Fitting a nanobody to a BrnT family toxin

A surface that mixes oily side chains with polar groups poses a double problem: a binder must cover the former without stranding the latter away from water and hydrogen-bond partners. This site on a BrnT family toxin from Treponema was such a surface, with a helix rich in leucine and tyrosine beside a loop of aspartate, proline and asparagine.

Target sequence: MEWDKAKNELNIRKHGISFDEASEIFNDPNLIEFFDSAHSTECEARYICYGVTSKYLVLAVVYTDRCGNIRLISARKASGKERDIYYDRLRAIYNSL

Starting nanobody: EVQLVESGGRLVRTGGSLRLSCAASGFTGRVRAFGWFRQAPGKEREVVAAIFSSVDFTWHADFVKGRFTISRDNAKNTVYLQMNSLKPEDTAVYYCAALVALRLGGEDNERYWGQGTQVTVSS

The predicted pose of the binder on its target:
Amino acid sequence: MEWDKAKNELNIRKHGISFDEASEIFNDPNLIEFFDSAHSTECEARYICYGVTSKYLVLAVVYTDRCGNIRLISARKASGKERDIYYDRLRAIYNSL
Amino acid sequence: EVQLVESGGRLVRTGGSLRLSCAASGFTGRVRAFGWFRQAPGKEREVVAAIFSSVDFTWHADFVKGRFTISRDNAKNTVYLQMNSLKPEDTAVYYCAALVALRLGGEDNERYWGQGTQVTVSS
């Protein structure tokens, strides 16, 4: 997992979240991922994810996948609506038991 | 190989307490939640309580709310069900279950069950 150093610095200034902290959500087995067809190309898939950090903070993270090379693009705290989507998806998945 | 092993089921009197344990082993890092289910004779299996692995969130069915508490000991990789104020209608086989993500970020799950432990509540 990689990122542009300048984008990380911008993200910290803009959102208060480092890409190191944001990368923690990929350890969340309850991560929700959406394919961003509007911003994806044949060579580079773009995804929007909701997941939690080790401090139980729900983040919204954008990343790209270029031939298995994952790069973080942006990360911020999830909005109230996005947090609701995250928890509602957990409840829906669990209820499917 | 993955395993869930329940223990602690026994005969108790109405109003009594009991703690069930579920030892989990062989699971990868993709466990979304652990749950306790029960099945009384002639009834369908029903969810009792759940604990999610990545959030500080537990859920309890209304019929046990205030009486049963799910918890987890991460160091022992063990899930517990504390059962208080037991009633005859709580008599059932209790099963531990694990919900495992088939792929990170996806919606699909694989479900694993223990063999069950019998709880009998006498009047």
């Amino acid at each position: 997992m990689e990122w542009d150093k300048a984008k990380n610095e911008l993200n910290i200034r803009k959102h208060g979240i480092s890409f190191d902290e944001a990368s923690e959500i990929f350890n969340d087995p309850n991560l929700i991922e959406f394919f961003d067809s509007a911003h994806s190309t044949e060579c580079e898939a773009r995804y929007i994810c909701y997941g939690v950090t080790s401090k139980y903070l729900v983040l919204a993270v954008v990343y790209t996948d270029r031939c298995g090379n994952i790069r973080l693009i942006s990360a911020r705290k999830a909005s109230g609506k996005e947090r609701d989507i995250y928890y509602d998806r957990l409840r829906a998945i669990y209820n499917s038991l | 190989e993955v395993q869930l092993v329940e223990s602690g089921g026994r005969l108790v009197r109405t109003g009594g307490s009991l703690r069930l344990s579920c030892a989990a082993s062989g699971f990868t890092g993709r466990v979304r939640a652990f749950g306790w289910f029960r099945q009384a004779p002639g009834k369908e299996r029903e969810v009792v309580a759940a604990i999610f692995s990545s959030v500080d969130f537990t859920w309890h069915a209304d019929f046990v709310k205030g009486r049963f508490t799910i918890s987890r000991d991460n160091a022992k990789n063990t899930v517990y069900l504390q059962m208080n104020s037991l009633k005859p209608e709580d008599t059932a086989v209790y099963y531990c279950a694990a919900l495992v993500a088939l792929r990170l970020g996806g919606e699909d799950n694989e479900r694993y069950w223990g063999q069950g432990t019998q709880v009998t509540v006498s009047s």

Every structure and binding outcome described here was computed rather than measured. Residues are numbered sequentially along each chain, not by an antibody scheme.

At the start, the binder's CDR1 met the target loop at Pro29 and Asn30, its CDR2 lay along the target helix from Tyr86 to Tyr94, and its CDR3 reached both Phe26 and the terminal Leu97 of the target. Each round made two replacements in the best design so far, called the working design.

Round 1 made F52A and S53L in CDR2. Binder Phe52 had rested against target Leu90 and Tyr94, while Ser53 grazed target Pro29 and Asn30. The predicted binding call was a gain, and both replacements were kept. The alanine only brushed target Leu90, and the leucine target Asn30. Packing thus decreased, leaving the gain unexplained, although the aromatic ring may have crowded the helix.

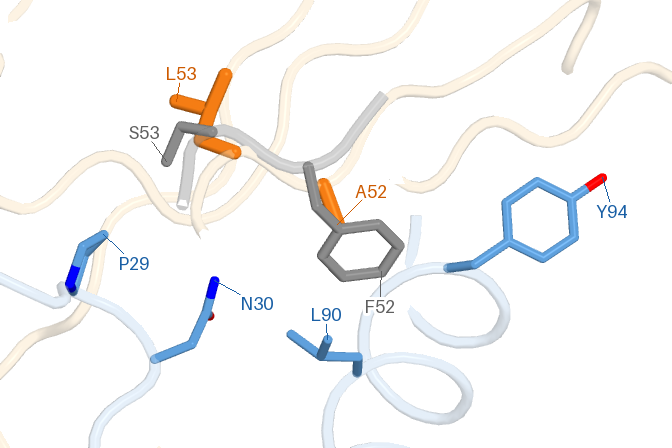
F52A and S53L near target Pro29, Asn30, Leu90 and Tyr94, with old side chains gray, new ones orange and target residues blue. The close-ups each come from a single predicted structure, whose polar contacts are dashed; the text follows the consensus of the predictions, so the two can differ.

Round 2 paired R32G in CDR1 with A52E. Binder Arg32 had hydrogen-bonded to target Pro29 and Asn30 and leaned on target Ile93; binder Ala52 had skimmed target Leu90. The pair was likely a large setback, according to the prediction. No reliable bound arrangement emerged. Stripping away the arginine or placing a carboxylate beside a leucine could each have been responsible.

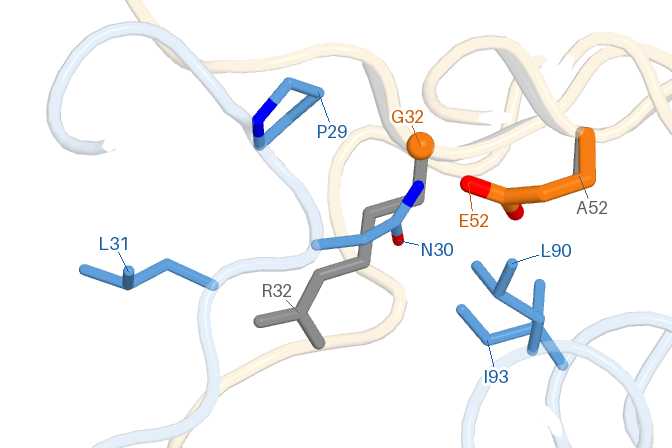
R32G and A52E laid onto the earlier design's pose, near target Pro29, Asn30, Leu90 and Ile93.

Round 3 combined R32S, at the same loop contact, with R111T in CDR3. Binder Arg111 had hydrogen-bonded to the backbone of target Ser96 and lain against target Leu97. By the model's reckoning, the variant was a far weaker binder than the working design. It could not be placed with confidence, perhaps because short hydroxyl side chains lack arginine's reach toward backbone carbonyls.

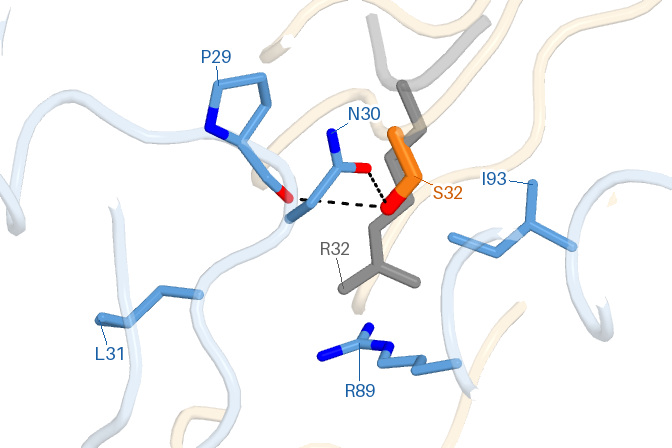
R32S beside target Pro29, Asn30, Arg89 and Ile93.

Round 4 introduced L99D and N109D in CDR3. Binder Leu99 had lightly touched target Ile93, Ser96 and Leu97, whereas binder Asn109 had no steady partner. The prediction entered this pair as a large regression. The complex was left uncertain, but a charge at binder position 99 would plausibly have paid dearly for shedding water among nonpolar neighbors.

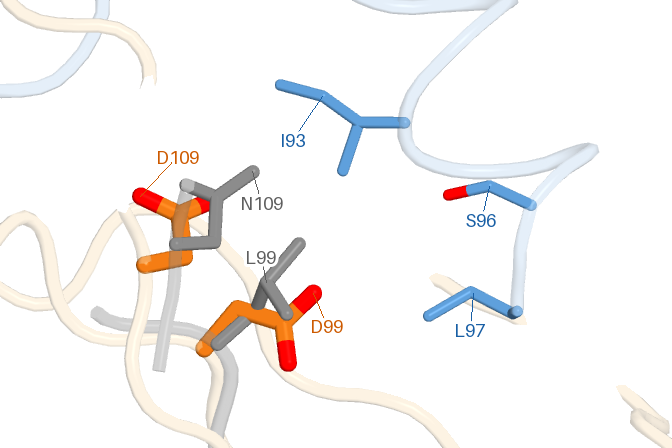
L99D and N109D with target Ile93, Ser96 and Leu97.

Round 5 tried F57N in CDR2 and L104I in CDR3. Binder Phe57 had met target Tyr87, and binder Leu104 had covered target Phe26, Pro29 and Leu31. The computed call was a loss. The asparagine reached target Leu90 and hydrogen-bonded to target Tyr94, but the isoleucine retained only target Leu31. Branching nearer the backbone may have cost more packing than the new bonds repaid.

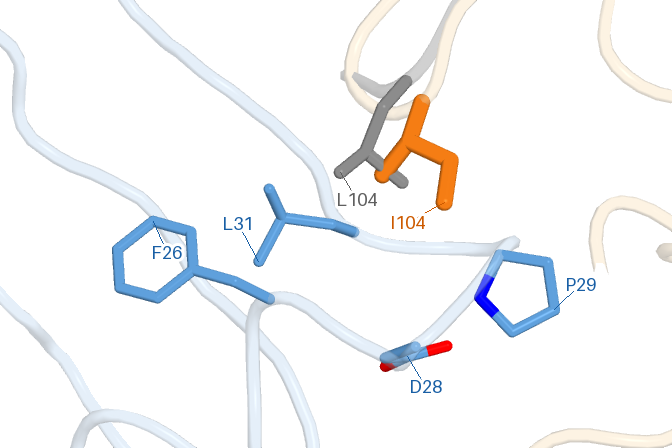
L104I beside target Phe26, Pro29 and Leu31.

Round 6 made R30Q in CDR1 and S54Y in CDR2. Binder Arg30 had grazed target Pro29, and binder Ser54 had hydrogen-bonded to target Asn30 and Tyr86. The model marked the pair as a likely setback. Both new side chains settled against target Pro29, the tyrosine also against target Asn27 and Asp28. The serine's bonds were gone, and the bulky ring may have suited this polar loop poorly.

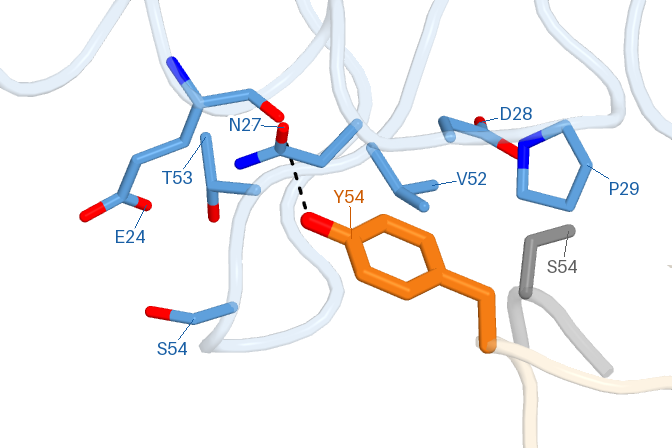
Binder S54Y near target Asn27, Asp28, Pro29 and Val52.

Round 7 joined G29M in CDR1 to R111W. Binder Gly29 had just reached target Pro29, while binder Arg111 held target Ser96 and Leu97. As the model reckoned it, the variant bound more weakly than the working design. The methionine added little contact. The tryptophan stayed against target Leu97 but lost the backbone hydrogen bond, a plausible cost despite contacts gained elsewhere.

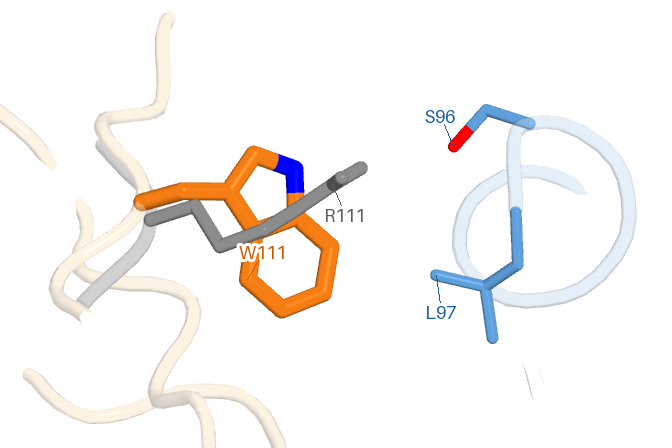
R111W beside target Ser96 and Leu97.

Round 8 brought F57L together with A101V in CDR3. Binder Phe57 had leaned on target Tyr87, and binder Ala101 had brushed target Pro29. The pair went down as a predicted improvement and joined the working design. The leucine lay against target Leu90, the valine remained marginal, and binder Arg32 gained a hydrogen bond to target Asn30. A better nonpolar fit on the helix may have helped, though neither replacement was tested alone.

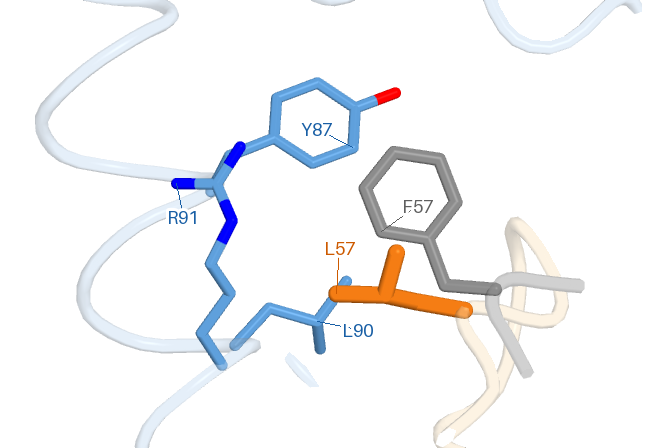
F57L near target Tyr87, Leu90 and Arg91.

Round 9 made A33L in CDR1 and V55L in CDR2. Binder Ala33 had skimmed target Ile93 and Leu97; binder Val55 had nestled against target Val52, Tyr56 and Tyr87. The predicted call was a large loss. The leucines added packing against target Ile93, Tyr94 and Tyr86, but binder Arg32 lost a hydrogen bond and neared the like-charged target Arg89, whose salt bridge to binder Glu107 broke. The extra bulk may have shifted how the binder sat.

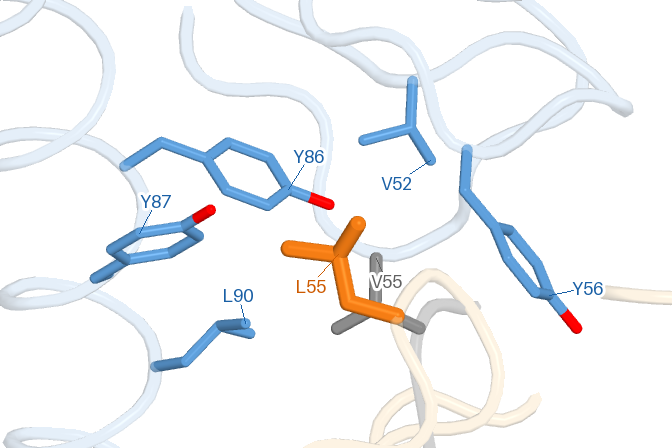
V55L among target Val52, Tyr56, Tyr86, Tyr87 and Leu90.

Round 10 placed L99H and L104R in CDR3. Binder Leu99 had rested on target Ser96, and binder Leu104 on target Phe26 and Pro29. The prediction made this a likely setback, and a large one. The histidine moved to target Leu97, the arginine kept only target Phe26, and binder Arg111 lost its bond to the target's terminal residue. Polar groups probably served these largely nonpolar patches poorly.

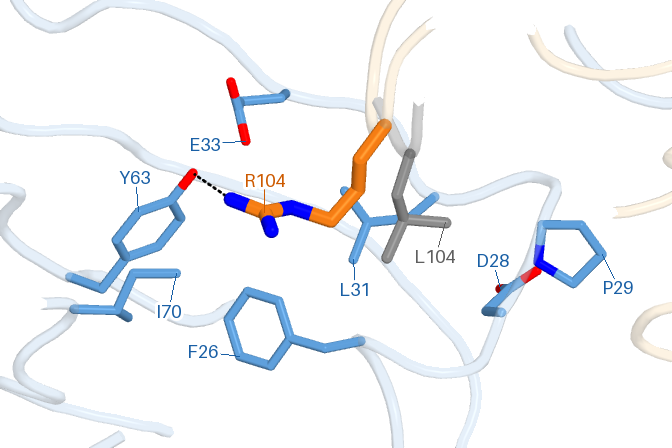
L104R near target Phe26, Pro29, Leu31 and Glu33.

Round 11 tried A50V in CDR2 and G105A in CDR3. Binder Ala50 had lightly touched target Tyr94 and Leu97, as binder Gly105 had target Leu31 and Glu33. The model judged the variant a far weaker binder than the working design. The valine pressed on target Leu97 and the alanine on target Glu33, while binder Leu104 left target Pro29. One or both positions may have lacked room for added carbon.

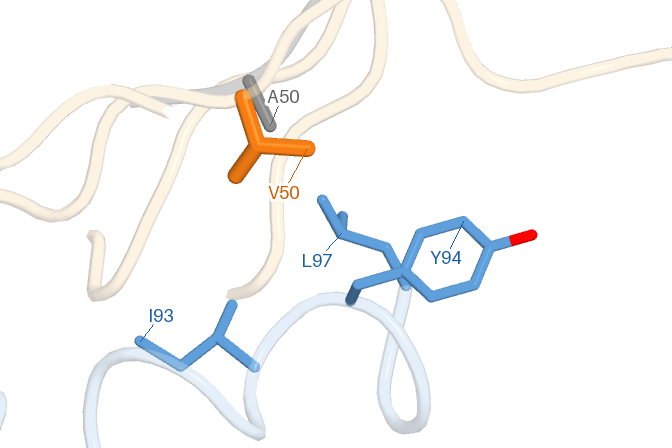
A50V beside target Ile93, Tyr94 and Leu97.

Round 12 combined R32I with L99H. Binder Arg32 had bonded to target Asn30 through both backbone and side chain, and binder Leu99 had met target Ser96. The computed entry was a large regression from the working design. No dependable complex appeared. Isoleucine cannot make a side-chain hydrogen bond, which may have compounded any cost of the histidine.

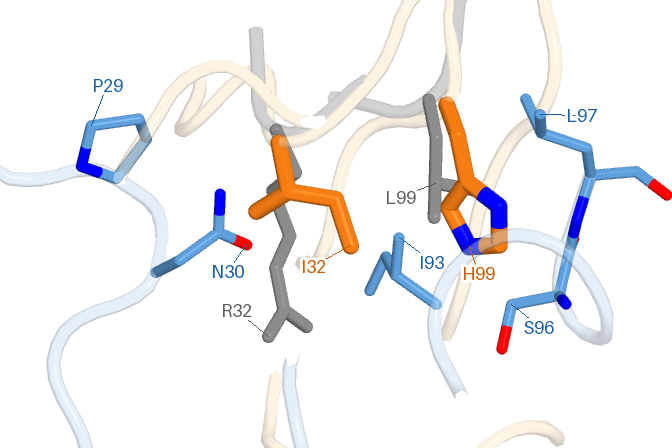
R32I and L99H laid onto the earlier design's pose, near target Pro29, Asn30, Ile93, Ser96 and Leu97.

Round 13 paired F34I in CDR1 with L104V. Binder Phe34 had grazed target Leu97, while binder Leu104 covered target Phe26 and Pro29. The modelled binding call was a loss. The isoleucine found no steady partner, and the valine packed only against target Leu31. This echoed round 5, suggesting that side chains branched at the beta carbon could not match leucine's reach here.

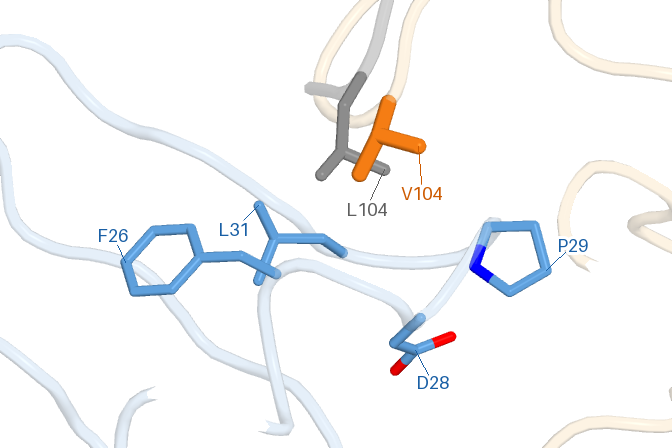
L104V beside target Phe26, Pro29 and Leu31.

Round 14 made G105Y and R111W. Binder Gly105 had skirted target Leu31 and Glu33, and binder Arg111 had bonded to the backbone of target Ser96 and Leu97. In the model, the pair was likely a large setback. The tyrosine made no lasting contact, the tryptophan met target Leu97 without those bonds, and binder Leu104 left target Phe26. The drop exceeded that in round 7, hinting that the tyrosine disturbed CDR3, though the other residues also differed.

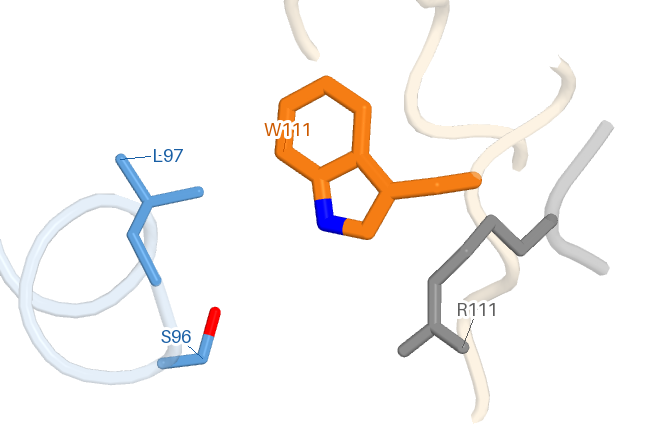
R111W with target Ser96 and Leu97.

Round 15 put R32L and G35R into CDR1. Binder Arg32 had held target Asn30, and binder Gly35 had just reached target Leu97. By the model's estimate, the variant bound far more weakly than the working design. Its position on the target was unresolved. Losing a polar contact and bringing a large charge near a leucine were both plausible causes.

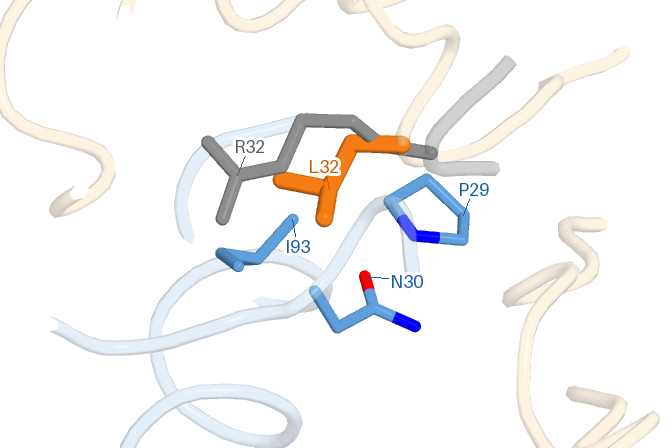
R32L near target Pro29, Asn30 and Ile93.

Round 16 introduced V55I and L57E in CDR2. Binder Val55 had touched target Val52, Tyr56 and Tyr87, and binder Leu57 target Leu90. The prediction registered essentially no change, and the working design stood. The isoleucine kept valine's contacts and added target Leu90; the glutamate also met that leucine and formed a salt bridge with target Arg91. The cost of dehydrating the charges may have offset their attraction.

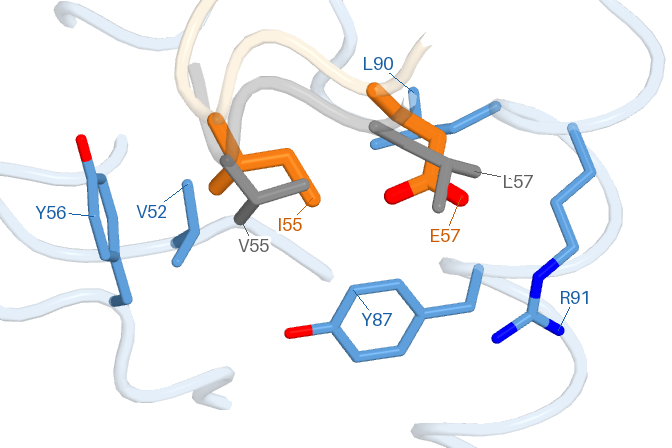
V55I and L57E among target Val52, Tyr56, Tyr87, Leu90 and Arg91.

Round 17 joined S54A to R111Y. Binder Ser54 now sat loosely among target Asp28, Pro29, Asn30, Val52 and Tyr56, while binder Arg111 bonded to the target's terminal backbone. The computed call was a large loss. No trustworthy placement resulted. Since the serine had been only lightly engaged, removal of the arginine seemed the likelier cause.

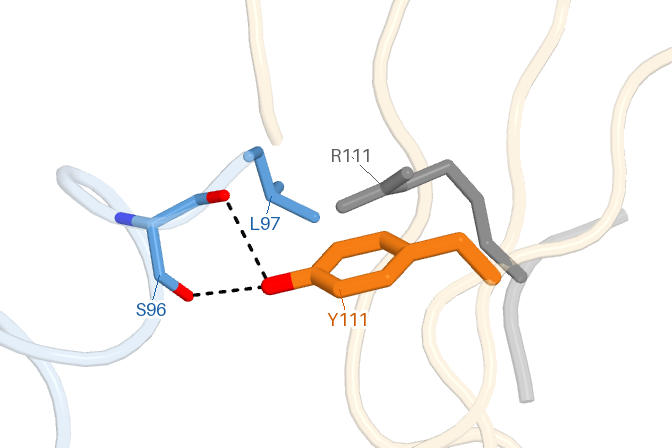
R111Y beside target Ser96 and Leu97.

Round 18 made V31I in CDR1 and S54P. Binder Val31 had brushed target Pro29, and binder Ser54 had the same loose contacts. The pair was predicted to be a likely improvement and was kept. The isoleucine stayed peripheral, but the proline fitted against target Asp28, Val52 and Tyr56, with a backbone hydrogen bond to that tyrosine. This fit, perhaps with a stiffer CDR2, may have outweighed target Arg89 losing its salt bridge to binder Glu107 and lying close to binder Arg32.

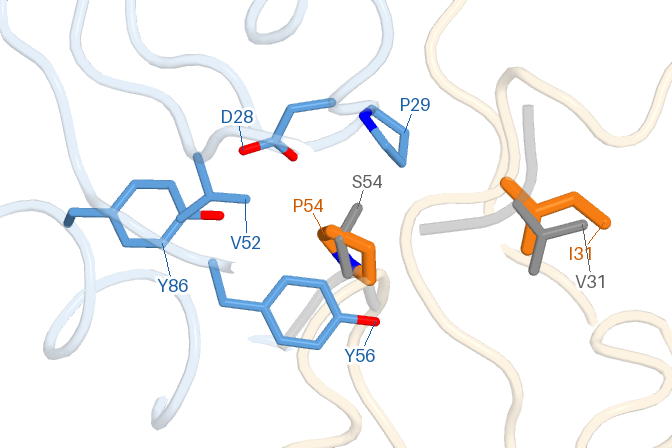
S54P and V31I near target Asp28, Pro29, Val52, Tyr56 and Tyr86.

The round 18 variant ranked best overall, far above the start, and its interface was confidently predicted. It carried V31I, F52A, S53L, S54P, F57L and A101V.

Final sequence: EVQLVESGGRLVRTGGSLRLSCAASGFTGRIRAFGWFRQAPGKEREVVAAIALPVDLTWHADFVKGRFTISRDNAKNTVYLQMNSLKPEDTAVYYCAALVVLRLGGEDNERYWGQGTQVTVSS

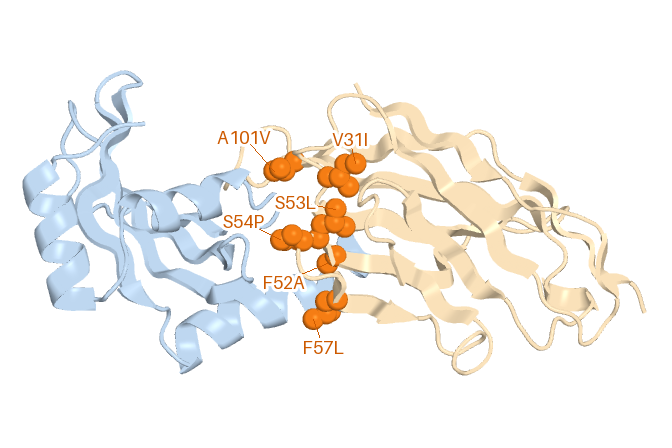
The final complex, with the target pale blue, the binder pale orange and side chains that differ from the start as orange spheres.

Because replacements came in pairs, the preferences of single positions remained inferences. The predictions favored long hydrogen-bond donors at two places: binder Arg32 at target Asn30, and binder Arg111 at the backbone of target Ser96 and Leu97. They also favored binder Leu99 against target Ile93 and Ser96, and binder Leu104 against target Phe26 and Pro29. Every variant that gave up one of these four ranked lower.

In CDR2, the predictions favored compact nonpolar residues: binder Ala52 and Leu57 along the target helix, and binder Pro54 and Val55 against target Val52 and Tyr56. Binder Trp59 and Phe37, never varied, covered target Tyr94 and Leu97. The predictions disfavored variants with added bulk at binder positions 33, 35, 50 or 105, acidic groups at 52 or 99, or beta-branched or charged residues at 104. Close fit and retained hydrogen bonds appeared to count for more than larger side chains or salt bridges.